# Side-chain swaps in a minibinder against a NifU-like domain

The surface covered by this binder was mostly β-strand, a patch of valine, isoleucine and tyrosine side chains bordered by acidic residues and exposed backbone. It belonged to a NifU-like domain protein from Acholeplasmataceae, and the binder was a helical miniprotein of 70 residues. All structures and binding effects here were computed rather than measured, and they may be mistaken.

Target sequence: MSIEVMTEQVGQIIKRVRPYIQRDGGDIELVNIEDGIVYVKMGGACDGCAAIDITLKQGIETMMLENVPGIIAVVTV

Starting binder: DALELLQEAGEAAKDKDYERFKRAYRELQNFPDEVERIYNADMNGEIHLDEPMRKAVTIAMRLVERERAQ

The two are predicted to dock like this:
């Protein structure tokens, strides 16, 4: 799978979850994909709210692992 | 060594330093057997990694497994 197709699929997942994150006062931005690792930047209320941040990261990571071949992890930067 | 690189990756994640984080994982690919040993030791309870280091070694081990499959 090309990096361009992988990036598009990752972007679609982020677009799907972003409204829910924004509703709760946060934000998410795709920074890069390298070596099968998705780098995202979390902003707003999600920055420093450990419990919500952990659950959301795990949910997003699970969706990408299940739906985007070649992705092995999601990391916040 | 691999443990120092895992500590570096964990610290980079806390500092939100993307370039340092990426550099650490790329260097870890030079030590696949040591990454595996640390991963298994944490899984077996022989050592106890904090959450940033546990995440880092899990990612590093997945990269090792991907490289070995090619």
């Amino acid at each position: 799978m090309s990096i361009e197709v992988m990036t598009e699929q990752v972007g679609q997942i982020i677009k799907r979850v972003r409204p829910y994150i924004q509703r709760d006062g946060g934000d998410i931005e795709l920074v890069n994909i390298e070596d099968g690792i998705v780098y995202v930047k979390m902003g707003g209320a999600c920055d420093g709210c450990a419990a919500i941040d952990i659950t959301l990261k795990q949910g997003i990571e699970t969706m990408m692992l299940e739906n985007v071949p070649g992705i092995i992890a999601v990391v916040t930067v | 060594d691999a443990l120092e690189l895992l500590q570096e990756a964990g610290e980079a994640a806390k500092d939100k330093d993307y370039e340092r984080f990426k550099r650490a994982y790329r260097e870890l690919q030079n030590f696949p057997d040591e990454v595996e040993r640390i991963y298994n030791a944490d899984m077996n309870g022989e050592i106890h990694l904090d959450e940033p280091m546990r995440k880092a070694v899990t990612i590093a081990m997945r990269l090792v497994e991907r490289e070995r499959a090619q």

In the starting model, the binder's helix 2 lay across target residues N32, E34, D35, Y39, V75 and V77, while helix 4 met D35, I37, E61, I72 and A73. Each variant was made from the best design so far, called the parent, and compared with it. Swaps always refer to binder positions.

## Y18R

Y18, on binder helix 2, hydrogen-bonded to the target's N32 and rested against its Y39 and V77. The swap to consider here was Y18R, which tended to leave predicted binding alone. Arginine lost the hydrogen bond but kept both packing partners, probably because its long aliphatic stem could stand in for the ring. Elsewhere, binder Y25 gained contact and a hydrogen bond with target D35. The starting design remained the parent.

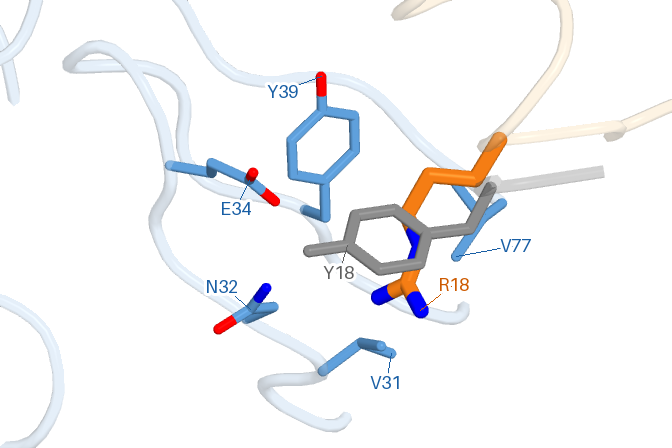
Y18R, with the old side chain in gray, the new one in orange and target residues, including N32, Y39 and V77, in blue. Each close-up shows one of several predicted models, with close polar atoms joined by dashes; the description keeps to bonds found in a majority of the models.

## I59L

I59, on helix 4, sat against the target's I37 and A73. With leucine in its place, predicted binding worsened. The variant could not be placed reliably on the target, so there were no new contacts to read. Because the two residues are isomers, I suspect that the shape of the β-branched side chain mattered more than hydrophobicity alone.

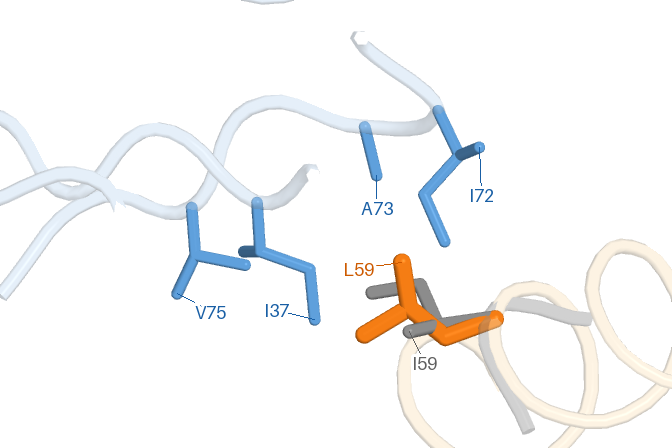
I59L beside target residues I37, I72, A73 and V75.

## Y18A

Y18A cut the tyrosine that met target N32, Y39 and V77 back to a methyl group. What this did to the binder was lower its predicted affinity. The model settled on no dependable binding geometry. Alanine was presumably too short to cover Y39, which both tyrosine and arginine had reached.

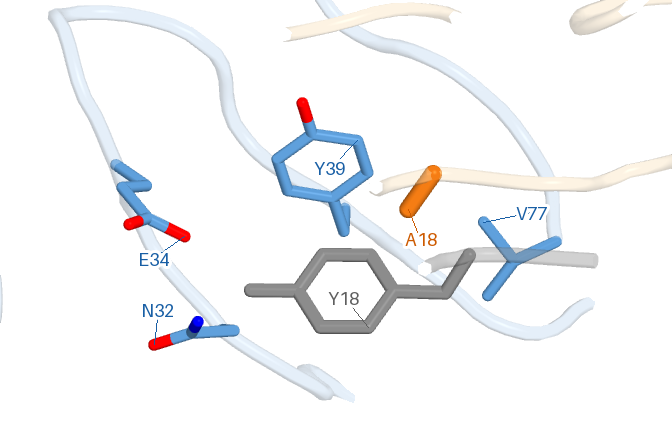
Y18A with the target's N32, E34, Y39 and V77.

## F21W

F21, on helix 2, leaned on target V75, and F21W enlarged its ring system. The computed verdict was weaker binding. How the tryptophan would sit remained uncertain, but an indole may have been too bulky for the space between the helix and the target's strands.

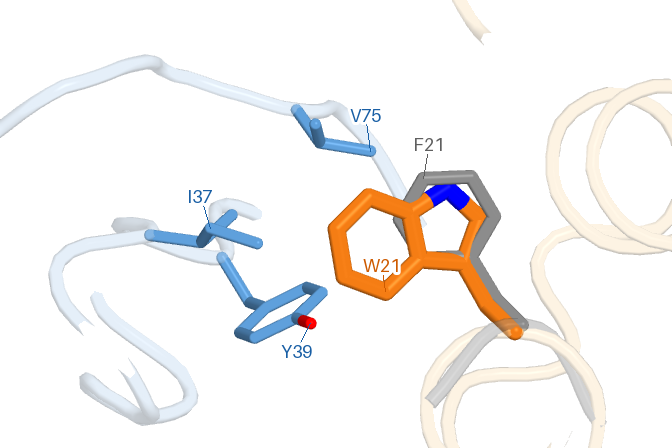
F21W overlaid on the parent's pose, with target I37, Y39 and V75.

## Y18N

Y18N put a small amide where tyrosine had bonded to target N32 and covered Y39 and V77. This swap tended to worsen binding in the prediction, and it left the docking uncertain. Asparagine can form hydrogen bonds but, like alanine, offers little nonpolar surface, which may explain why both fell behind.

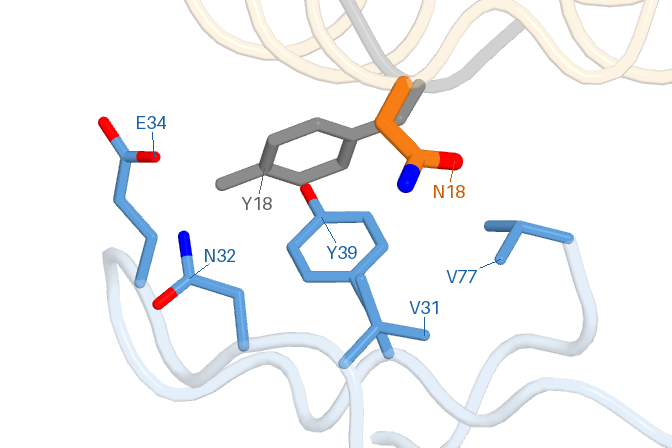
Y18N near target residues N32, Y39 and V77.

## K22L/R26A

On helix 2, K22 lay against target E34, and R26 formed salt bridges with E34 and D35. Modelled binding with K22L/R26A worsened. No trustworthy arrangement of the complex emerged. Removing two positive charges opposite an acidic edge was a plausible cause, though the loss could not be assigned to either swap alone.

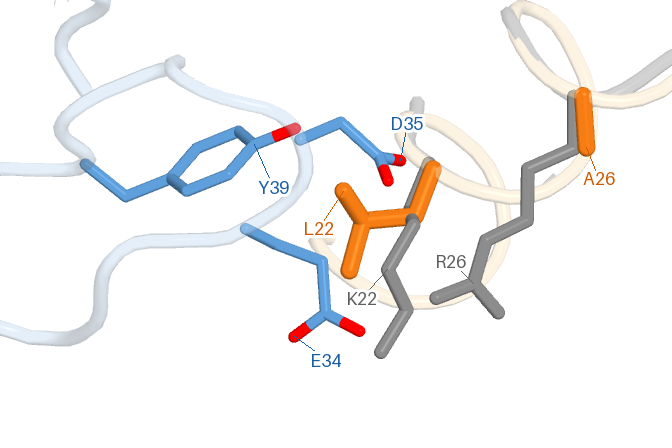
K22L/R26A superimposed on the parent's pose, with target E34, D35 and Y39.

## K16G

K16, in the loop before helix 2, made a salt bridge with target D47 and touched V77. Replacing it with glycine raised the predicted affinity. G16 had no lasting contact with the target, and binder Y18 lost its hydrogen bond to N32, so the contacts did not explain the gain. Glycine may have eased the turn, since it allows backbone angles that strain other residues. This variant became the parent.

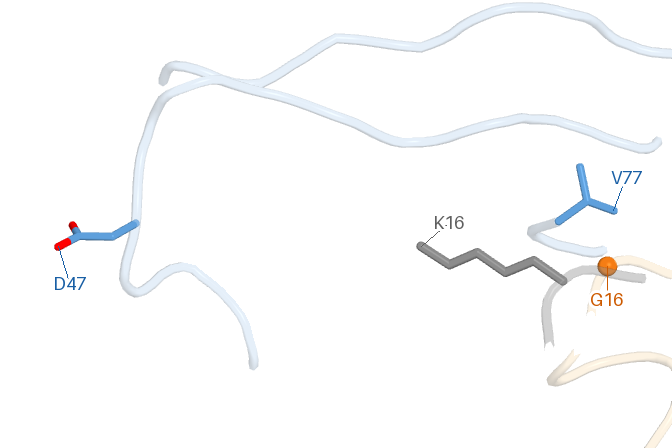
K16G with the target's D47 and V77.

## Y25R

In the new parent, Y25 on helix 2 hydrogen-bonded to target D35 and lay against both D35 and I37. For Y25R, the computed verdict was steady binding. Arginine covered the same two residues and formed a salt bridge with D35, apparently an even trade for the tyrosine's hydrogen bond. The swap was not carried forward.

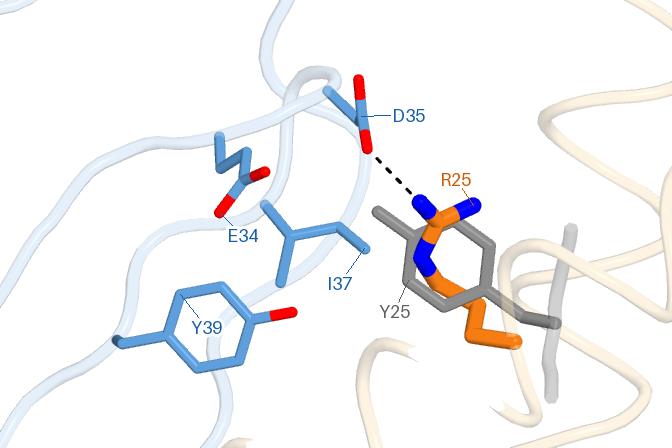
Y25R among target residues E34, D35, I37 and Y39.

## R62H

R62, on helix 4, paired with target E61, rested on I72 and hydrogen-bonded to the I72 backbone. Histidine in this position tended to weaken modelled binding. Its contacts could not be assigned with confidence. Being shorter and mostly uncharged at neutral pH, it probably could not serve both the carboxylate and the backbone as arginine had.

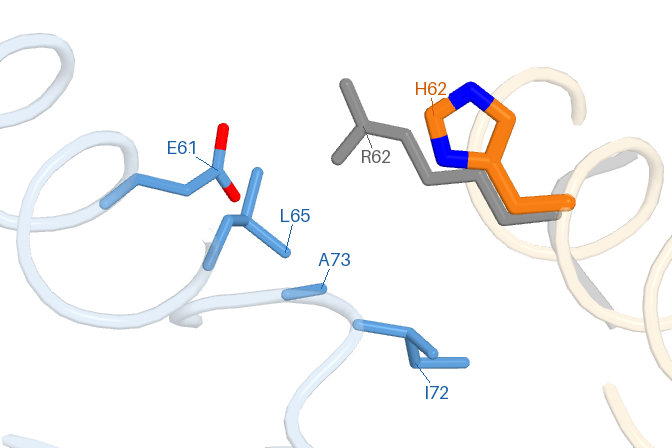
R62H laid onto the parent's pose, with target E61, L65, I72 and A73.

## K22Y

In this parent, K22 both lay along target E34 and formed a salt bridge with it. Predicted binding with K22Y worsened sharply, and the binder had no well-defined placement. The likely cost was the loss of a complementary charge, perhaps compounded by a rigid ring where a flexible chain had fitted. That reading was consistent with K22L/R26A, which also removed this lysine.

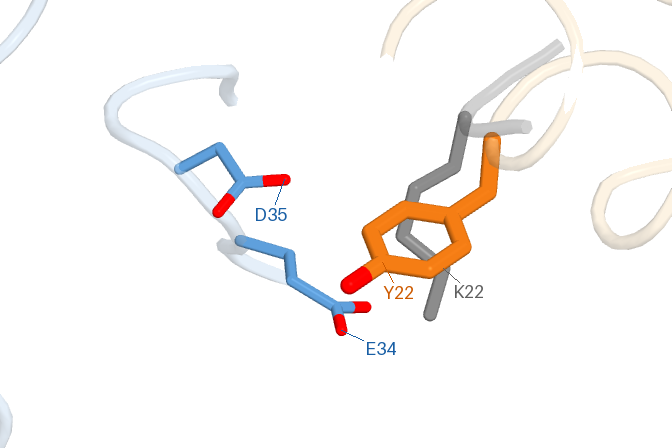
K22Y overlaid on the parent's pose, next to target E34 and D35.

## Y18I

With G16 in place, Y18 touched only the target's Y39. Changing it to isoleucine kept the expected affinity about the same. I18 reached both Y39 and V77, suggesting again that aliphatic carbon could do the packing work of the ring. The parent kept its tyrosine.

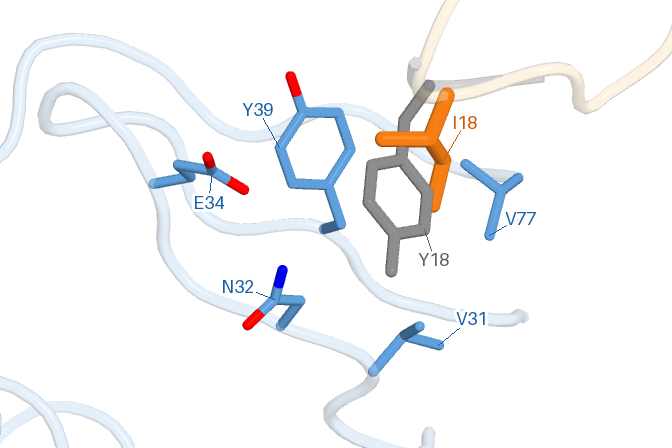
Y18I with target residues including N32, Y39 and V77.

## A13L

A13, on helix 1, had no persistent contact with the target, and A13L lengthened its side chain. The verdict was a large improvement in predicted binding. Leucine reached target V75, bringing helix 1 into the interface. It probably buried hydrophobic surface that the methyl group had left open, with no polar group to desolvate. L13 joined G16 in the parent.

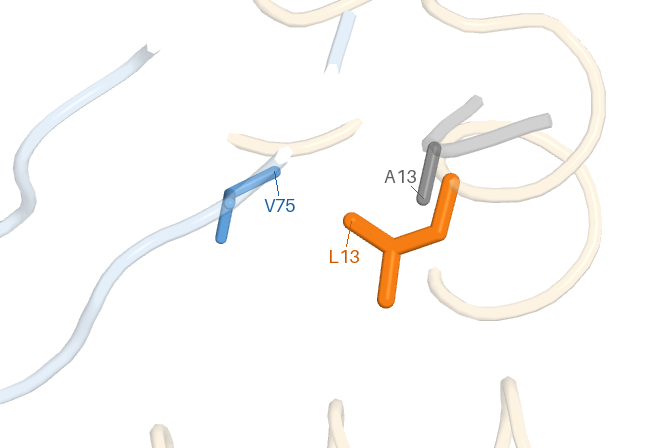
A13L and the target's V75.

## L3W

L3 sat near the start of helix 1 and had no regular partner on the target. Tryptophan there tended to leave computed binding where it was. W3 did not engage the target either, so added hydrophobic bulk seemed to offer nothing this far from the interface. The parent was unchanged.

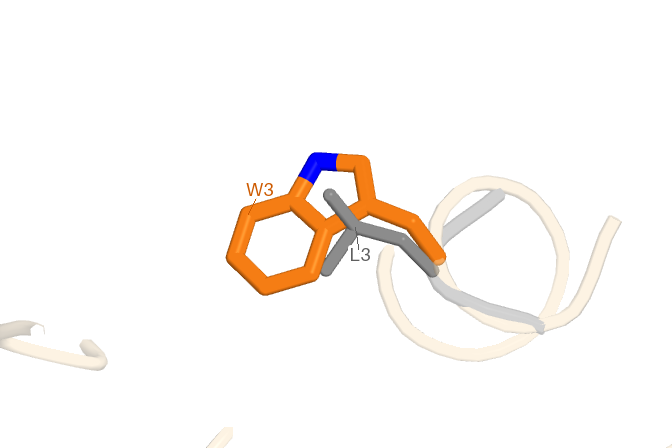
L3W, with no target residue near enough to be drawn.

## Y25D

Y25D replaced the tyrosine that bonded to target D35 and covered I37. Binding with this swap was predicted to be far worse. The model gave no reliable view of the complex, but aspartate would have set a negative charge opposite D35 and offered little to I37. Arginine, long and positive, had been tolerated here, so both charge and reach were plausible causes.

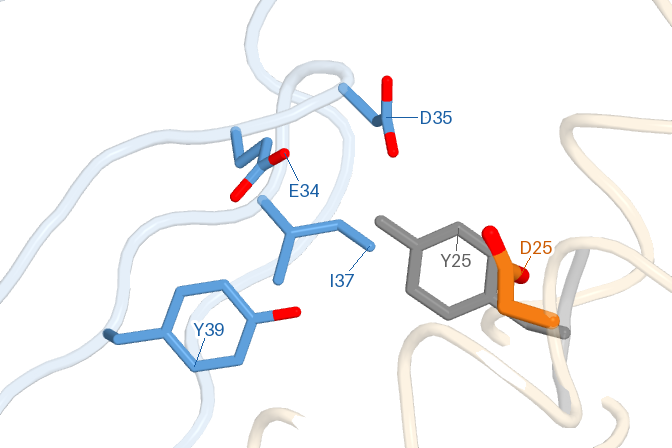
Y25D superimposed on the parent's pose, with target E34, D35, I37 and Y39.

## D1M/Y18E

D1, at the binder's N-terminus, made no stable target contact, while Y18 now rested on target Y39 and V77. Together, D1M/Y18E raised the predicted affinity. M1 stayed out of the interface. E18 kept the Y39 contact and hydrogen-bonded to N32, although it lay near the like charge of target E34.

Glutamate may have suited the site by laying its methylenes on the ring while its carboxylate accepted a bond from the amide. Neither swap was tested alone, however, so the credit belonged to the pair. Both were carried forward.

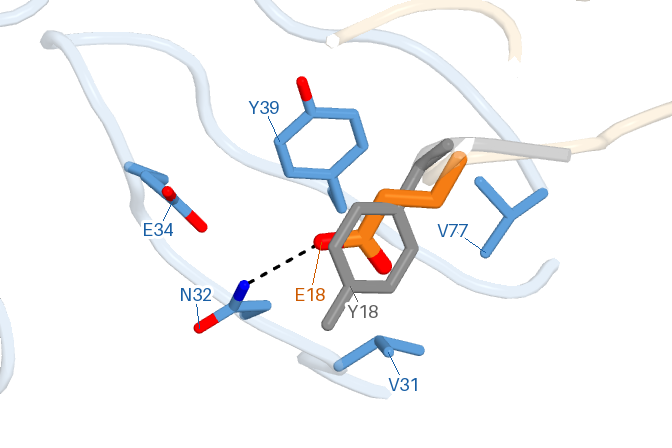
Y18E among target residues N32, E34, Y39 and V77.

## E18F

E18F exchanged the glutamate, which bonded to target N32 and touched Y39 close to E34, for a nonpolar ring. The modelled verdict was poorer binding. Phenylalanine spread over Y39, V75 and V77 and removed the like-charge pairing, but it could not bond to N32. In this parent, the polar contact appeared to be worth more than broader packing, and E18 stayed.

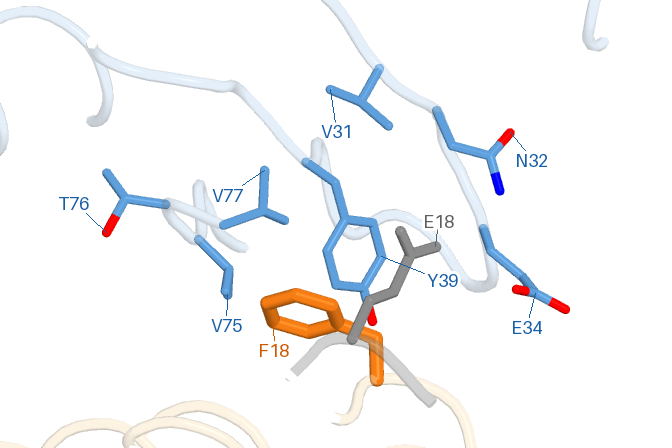
E18F with target residues including N32, E34, Y39, V75 and V77.

## K55S/R66K

On helix 4, K55 formed a salt bridge with target E61 and a hydrogen bond to the V74 backbone, while R66 bonded to the backbone of D35. The pair K55S/R66K tended to worsen predicted binding. S55 lost steady contact with the target, and K66 only grazed D35, G36 and G70. Serine was probably too short, and lysine kept arginine's charge without its hydrogen-bonding geometry. Either swap, or both, could have been responsible, and neither was kept.

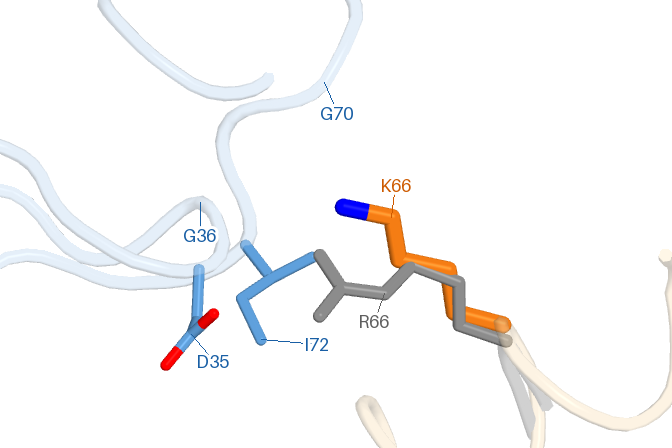
R66K beside target residues D35, G36, G70 and I72.

## The design carrying D1M/A13L/K16G/Y18E

The best design overall combined K16G, A13L and D1M/Y18E. It was predicted to bind far better than the starting binder, and its interface was modelled with confidence.

Final binder: MALELLQEAGEALKDGDEERFKRAYRELQNFPDEVERIYNADMNGEIHLDEPMRKAVTIAMRLVERERAQ

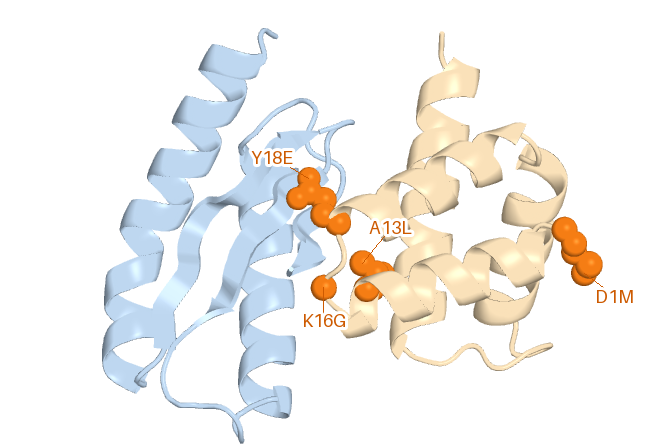
The whole final complex, with the target in pale blue, the binder in pale orange and the side chains that differ from the start as orange spheres.

## What this target wanted from a binder

Over the target's strands, the predictions favored hydrophobic side chains of a particular size and shape. Binder L13 reached V75, I59 fitted against I37 and A73, and L63 covered I72. F21 lay on Y39 in the final model, having started on V75. Position 18 seemed to need enough carbon to rest on target Y39, and the preferred design used a glutamate that also bonded to N32.

Around that patch, the predictions favored long hydrogen-bond donors, mostly positively charged. Binder K22 and R26 faced the acidic pair E34 and D35, and either tyrosine or arginine at position 25 spanned D35 and I37. On helix 4, K55 paired with target E61, and K55, R62 and R66 bonded to the target backbone at V74, I72 and D35, respectively. In the loop at position 16, glycine was preferred to lysine despite the lost salt bridge.

The models argued most strongly against tyrosine at binder position 22 and aspartate at 25. They also disfavored alanine or asparagine at 18, phenylalanine in place of E18, tryptophan at 21, leucine at 59, histidine at 62, and the paired swaps K22L/R26A and K55S/R66K.